Scientist: The surface this nanobody covers is a patch of helices and loops on a DinB-like domain-containing protein, mixing acidic side chains with lysines and hydrophobic spots.

The target sequence: MKKISVLTLLLISIQSFSQEKNYFFEIEDFQDNYSENAVVSRFLHSVGFRYYWATEGLNENDLKYKPSDTGISTRATLEHIYTLAIIINSGIKDIKVERSESYPELSYKELRENTLKLTKESIDLILKYSEDDFNSSKVRFGDQGYDFYNLFHGPISDSLYHIGQVVSYRRSSGNPIPRGVNHFLGKKM

The starting nanobody: QVQLVESGGALVQPGGSLRLSCAASGFTISNHRMRWYRQAPGKEREWVATIEVDPSYTAYEDSVKGRFTISRDDARNTVYLQMNSLKPEDTAVYYCAKRFYDKSLGRSETSWGQGTQVTVSS

How do they meet?

Colleague: All the structures and binding effects here come from computation rather than measurement. The binder's Arg35 and Arg99 form salt bridges with target Asp94, and its Arg33 lies against target Lys93 and Asp133. CDR2 covers the target helix around Leu125, while CDR3 meets Asp132, Asn135 and Ser136.

Scientist: The first trial is Tyr57Gly, in CDR2. What happens?

Colleague: It comes out far behind in the prediction. Binder Tyr57 rests against target Glu121, Asp124 and Leu125, and hydrogen-bonds to Asp124. With glycine, no reliable pose emerges, suggesting that the ring helps anchor this design.

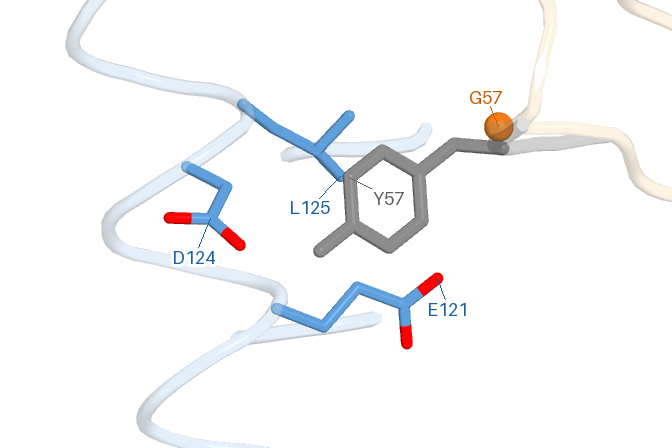
Tyr57Gly overlaid on the earlier pose, with the old side chain gray, the new residue orange, and target Glu121, Asp124 and Leu125 blue. Throughout, dashed lines are the polar contacts of just the one model drawn; a bond that most other predictions lack is treated as absent in the text.

Scientist: What about Phe100Lys, in CDR3?

Colleague: The prediction is level with the start, which remains the running best. Phenylalanine lies against target Asp132, whereas lysine only grazes it, forming no salt bridge despite the opposite charges.

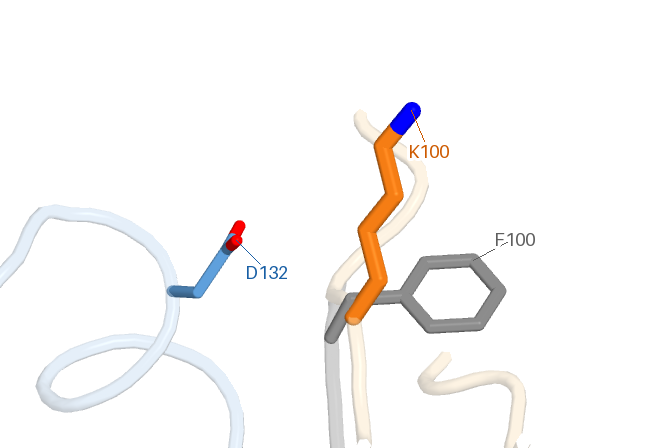
Phe100Lys beside target Asp132.

Scientist: And Asn31Tyr + Tyr57Lys?

Colleague: That is a much poorer predicted binder, with no dependable placement. Asn31, in CDR1, only brushes target Ser130, so losing Tyr57's contact with the helix seems the likelier cause, although the mutations aren't separated.

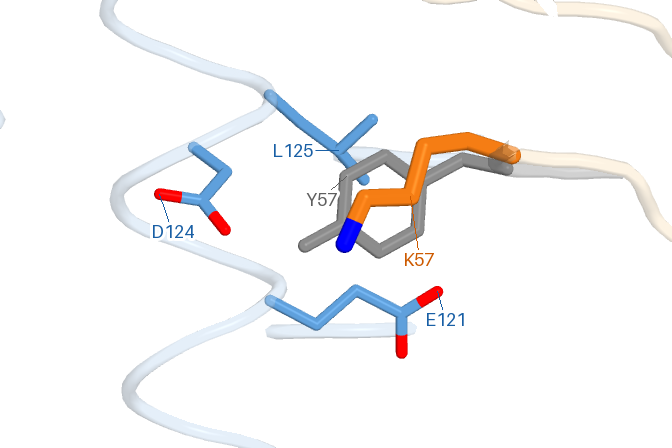
Tyr57Lys overlaid on the earlier pose, near target Glu121, Asp124 and Leu125.

Scientist: How does Glu52Met + Arg99Pro + Ser104Val + Ser108Ala fare?

Colleague: The modelled interface deteriorates. In CDR2, Met52 keeps contact with target Leu125 and adds Lys93. In CDR3, Pro99 loses the salt bridge to target Asp94 and the hydrogen bond to Ser136, Ala108 loses a hydrogen bond to Asn135, and position 104 has no steady contact either way. Binder Arg33 and Arg35 gain bonds to Asp94, but Lys98 loses its bridge to target Asp132. The losses may outweigh the gains, but no single mutation can be blamed.

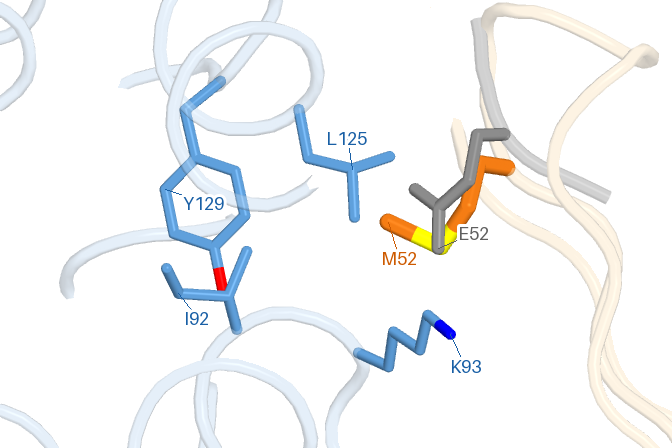
Glu52Met among target Ile92, Lys93, Leu125 and Tyr129.

Scientist: What does Phe100Met do?

Colleague: It leaves the prediction essentially unchanged. Like lysine, methionine barely reaches target Asp132, so the phenyl ring's contact there probably contributes little.

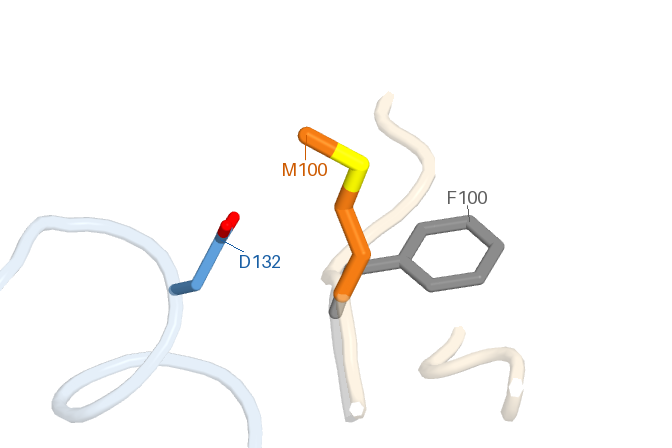
Phe100Met beside target Asp132.

Scientist: And Val53Tyr, in CDR2?

Colleague: It comes out behind in the prediction. Both side chains lie against target Lys128, so the contacts don't explain the difference. The larger ring may fit less comfortably.

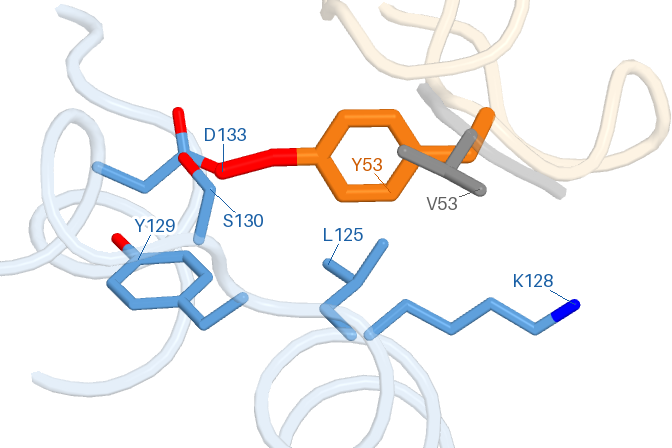
Val53Tyr with target Leu125, Lys128, Tyr129, Ser130 and Asp133.

Scientist: What comes of Phe100Lys + Ser108Thr?

Colleague: The modelled interface holds about steady. Lys100 again skims target Asp132, while Thr108 stays against Ser136 but lacks serine's hydrogen bond to the Asn135 backbone. Binder Lys98 also loses its bridge to Asp132, so neither bond appears essential.

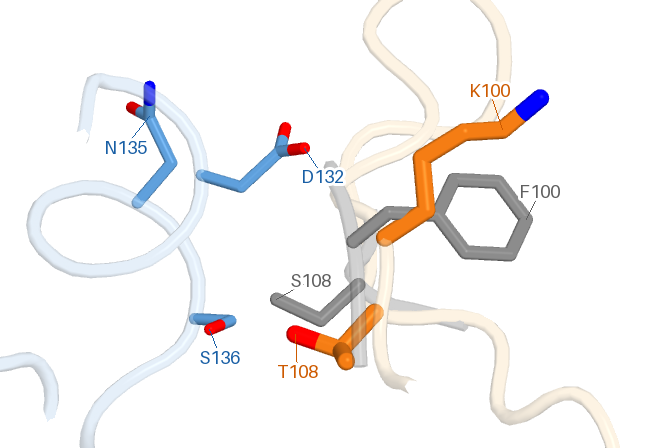
Phe100Lys + Ser108Thr near target Asp132, Asn135 and Ser136.

Scientist: Next is His32Gln + Arg33Phe + Arg35Asn + Arg99Gln.

Colleague: It falls far behind in the prediction and cannot be placed with confidence. Binder His32 is peripheral, but Arg33 hydrogen-bonds to target Ser137 and the Ile92 backbone, and Arg35 and Arg99 pair with Asp94. Neutral replacements cannot make salt bridges, which plausibly matters on this acidic patch.

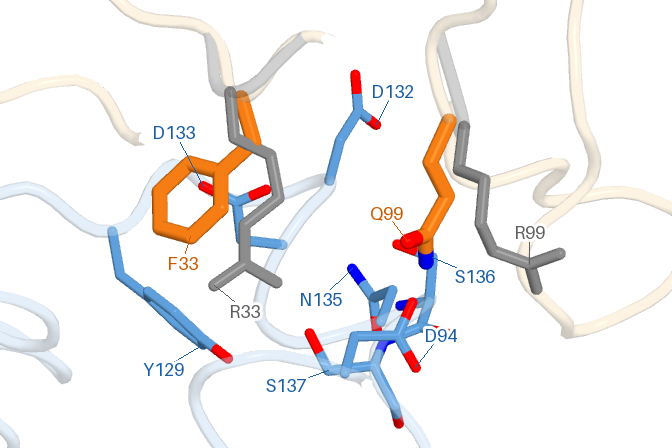
Arg33Phe + Arg99Gln overlaid on the earlier pose, near target Asp94, Asp133, Ser136 and Ser137.

Scientist: And His32Gln + Glu52Gln + Arg99Ser + Tyr101Phe?

Colleague: This is a poorer predicted binder. Gln32 stays marginal, Gln52 adds a hydrogen bond to the target's Lys93 backbone, and Phe101 preserves tyrosine's contacts with target Asp132 and Asn135. Ser99 gives up the bonds to target Asp94 and Ser136, making it the leading suspect, though it isn't tested alone.

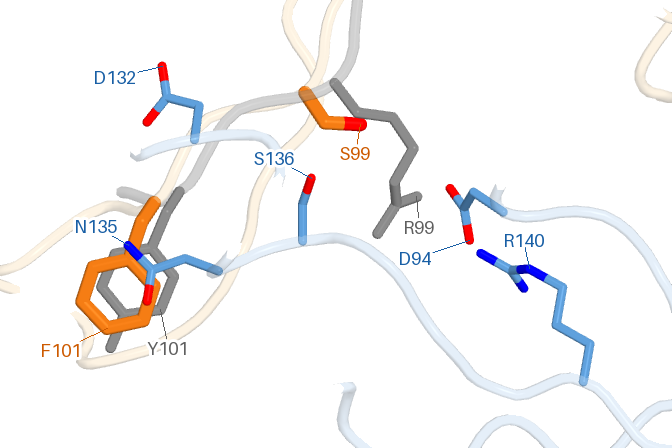
Arg99Ser + Tyr101Phe with target Asp94, Asp132, Asn135, Ser136 and Arg140.

Scientist: How about Arg33Ser + Tyr57Asp + Arg99Leu + Phe100Asn?

Colleague: The modelled interface deteriorates sharply, leaving no trustworthy pose. Contacting side chains change in every CDR, and Asp57 would bring negative charge toward target Glu121 and Asp124. Any of these changes could contribute.

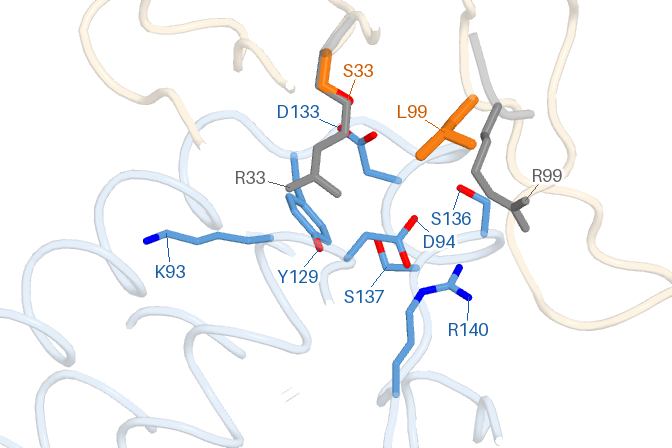
Arg33Ser + Arg99Leu overlaid on the earlier pose, near target Lys93, Asp94, Ser137 and Arg140.

Scientist: What happens with Val53Ile?

Colleague: It is a far poorer predicted binder. Valine sits against target Lys128, but isoleucine, just one carbon larger, yields no convincing pose. Together with the tyrosine result, this suggests limited room, although the contacts don't account for so large an effect.

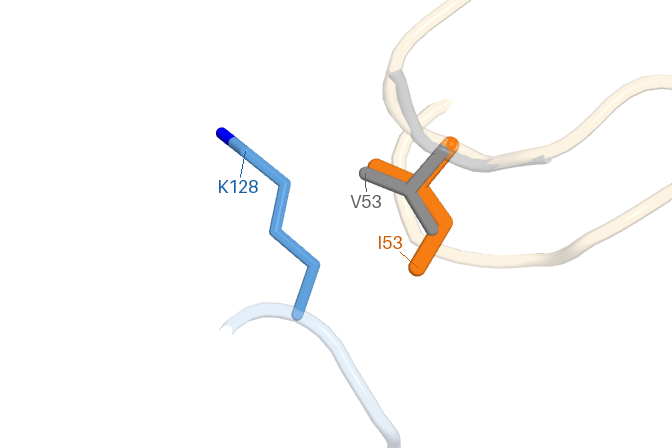
Val53Ile beside target Lys128.

Scientist: And Arg99Lys?

Colleague: It comes out ahead in the prediction and becomes the running best. Lysine keeps the salt bridge to target Asp94 and rests against Ser136 instead of hydrogen-bonding to its backbone. The like charge of target Arg140 is still close. Perhaps lysine's smaller charged group suits this spot better.

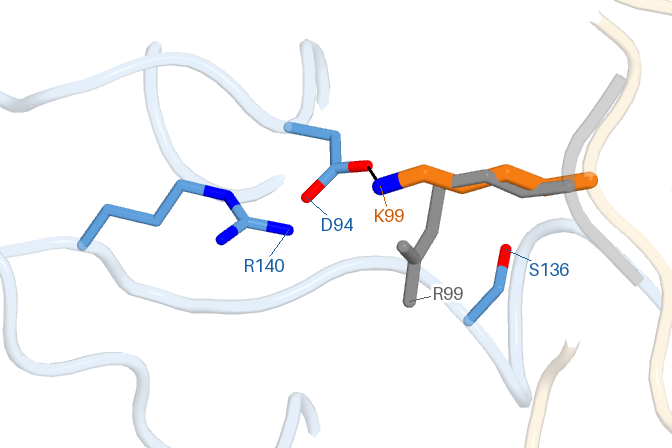
Arg99Lys with target Asp94, Ser136 and Arg140.

Scientist: From there, what does Arg33His + Ala59Asn + Lys99Asn + Phe100Arg do?

Colleague: It lands far behind the running best in the prediction, with no reliable pose. Binder Ala59 and Phe100 make only glancing contacts beforehand, so the likelier causes are replacing the hydrogen-bonding Arg33 and removing Lys99's charge beside target Asp94.

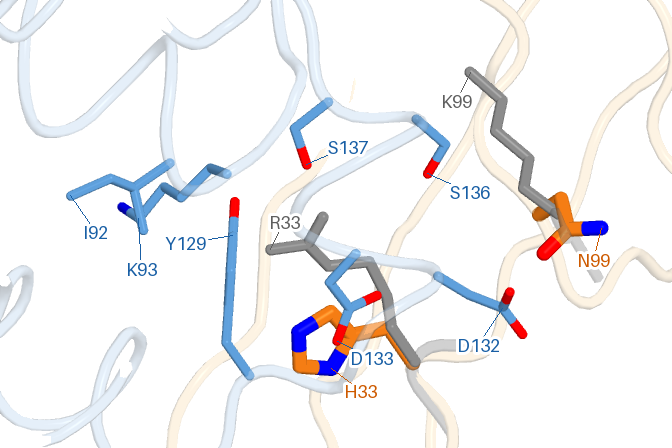
Arg33His + Lys99Asn overlaid on the earlier pose, near target Ile92, Lys93, Ser136 and Ser137.

Scientist: What about His32Asn + Ser108Ala?

Colleague: The modelled interface improves, and both mutations join Lys99 in the running best. In CDR1, Asn32 loses histidine's faint touch on target Asp132. Ala108 lies against target Ser136, as serine does in the preceding design. These contacts don't explain the gain or show which mutation supplies it.

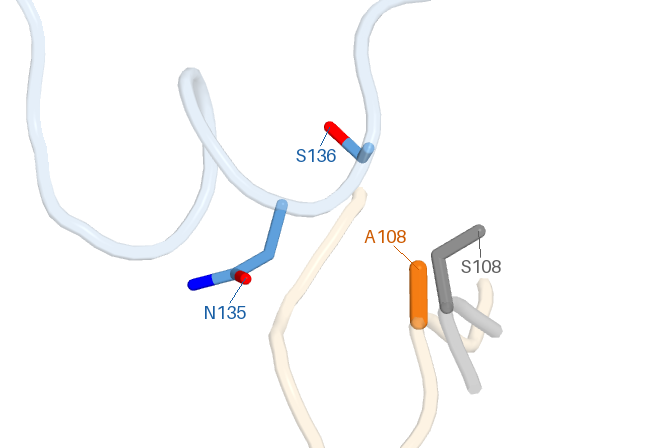
Ser108Ala near target Asn135 and Ser136.

Scientist: Next is Ile29Val + Glu52Met + Tyr57Gly + Phe100Tyr.

Colleague: This is a better predicted binder, and the whole set carries forward. The pose shifts. Met52 lies against target Lys128 and Tyr129, whereas glutamate meets Leu125. Gly57 gives up tyrosine's contacts and just brushes Lys128, Tyr100 grazes target Asp132 and Ser136, and position 29 still has no steady contact. Binder Val53 leaves Lys128, while Arg33 trades target Ile92 and Lys93 for salt bridges with Asp94 and Asp133.

Tyr57Gly alone is very costly in the starting design, so the ring's value evidently depends on its surroundings. The shifted pose may make it dispensable, but no single mutation can take the credit.

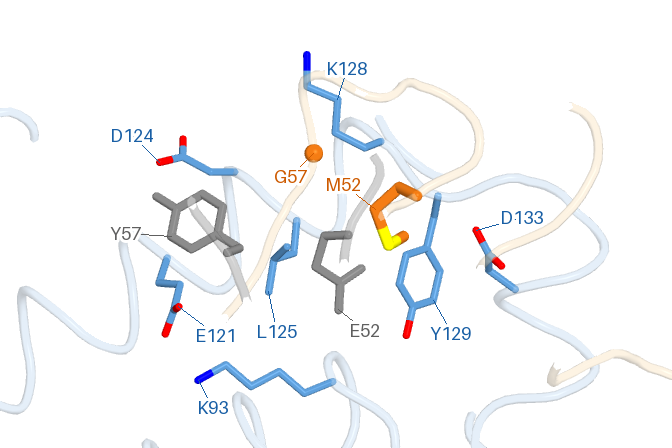
Glu52Met + Tyr57Gly with target Glu121, Asp124, Leu125, Lys128 and Tyr129.

Scientist: And Tyr101Asn, in CDR3?

Colleague: The modelled interface deteriorates greatly, so tyrosine stays. Tyr101 lies against target Asn135 and Ser136, and its backbone hydrogen-bonds to Asp132. Asparagine hardly reaches them, and binder Arg33 loses its hydrogen bond to Ser136. Since phenylalanine preserves this position's contacts in an earlier trial, the ring probably helps seat the loop.

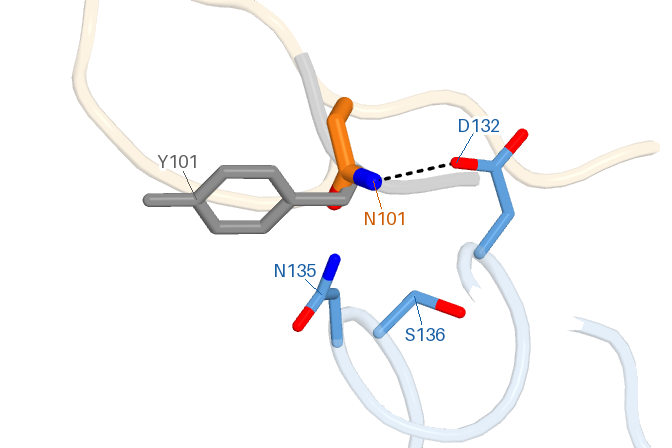
Tyr101Asn near target Asp132, Asn135 and Ser136.

Scientist: Which design is best overall?

Colleague: The one carrying Ile29Val + His32Asn + Glu52Met + Tyr57Gly + Arg99Lys + Phe100Tyr + Ser108Ala. It is a far better predicted binder than the start, with a confidently modelled interface.

Its sequence: QVQLVESGGALVQPGGSLRLSCAASGFTVSNNRMRWYRQAPGKEREWVATIMVDPSGTAYEDSVKGRFTISRDDARNTVYLQMNSLKPEDTAVYYCAKKYYDKSLGRAETSWGQGTQVTVSS

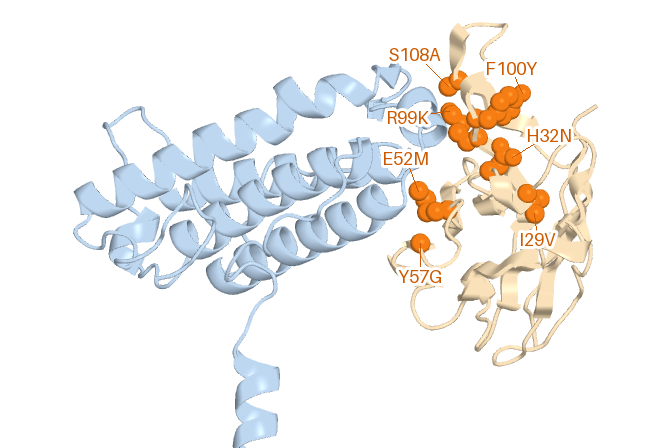
The final complex, with the target pale blue, the binder pale orange and side chains that differ from the start as orange spheres.

Scientist: So what does this target want from a binder?

Colleague: The predictions favor positive side chains around target Asp94: binder Arg33, which also pairs with Asp133, Arg35, and lysine in preference to arginine at 99. They favor an aromatic ring at binder 101 against target Asn135 and Ser136, and accept a small alanine at 108. Binder position 100 tolerates varied side chains.

In the final pose, the binder's hydrophobic Met52 meets target Lys128 and Tyr129. From the framework, Trp47 covers target Lys93 and Ile95, and Glu44 pairs with Lys96.

The predictions argue against neutralizing the binder's positive cluster, though that evidence comes from combined mutations, and against replacing the ring at 101 with a small polar group. In the starting pose, they also disfavor enlarging Val53 or removing Tyr57, whose loss is tolerated only alongside other mutations and a shifted pose.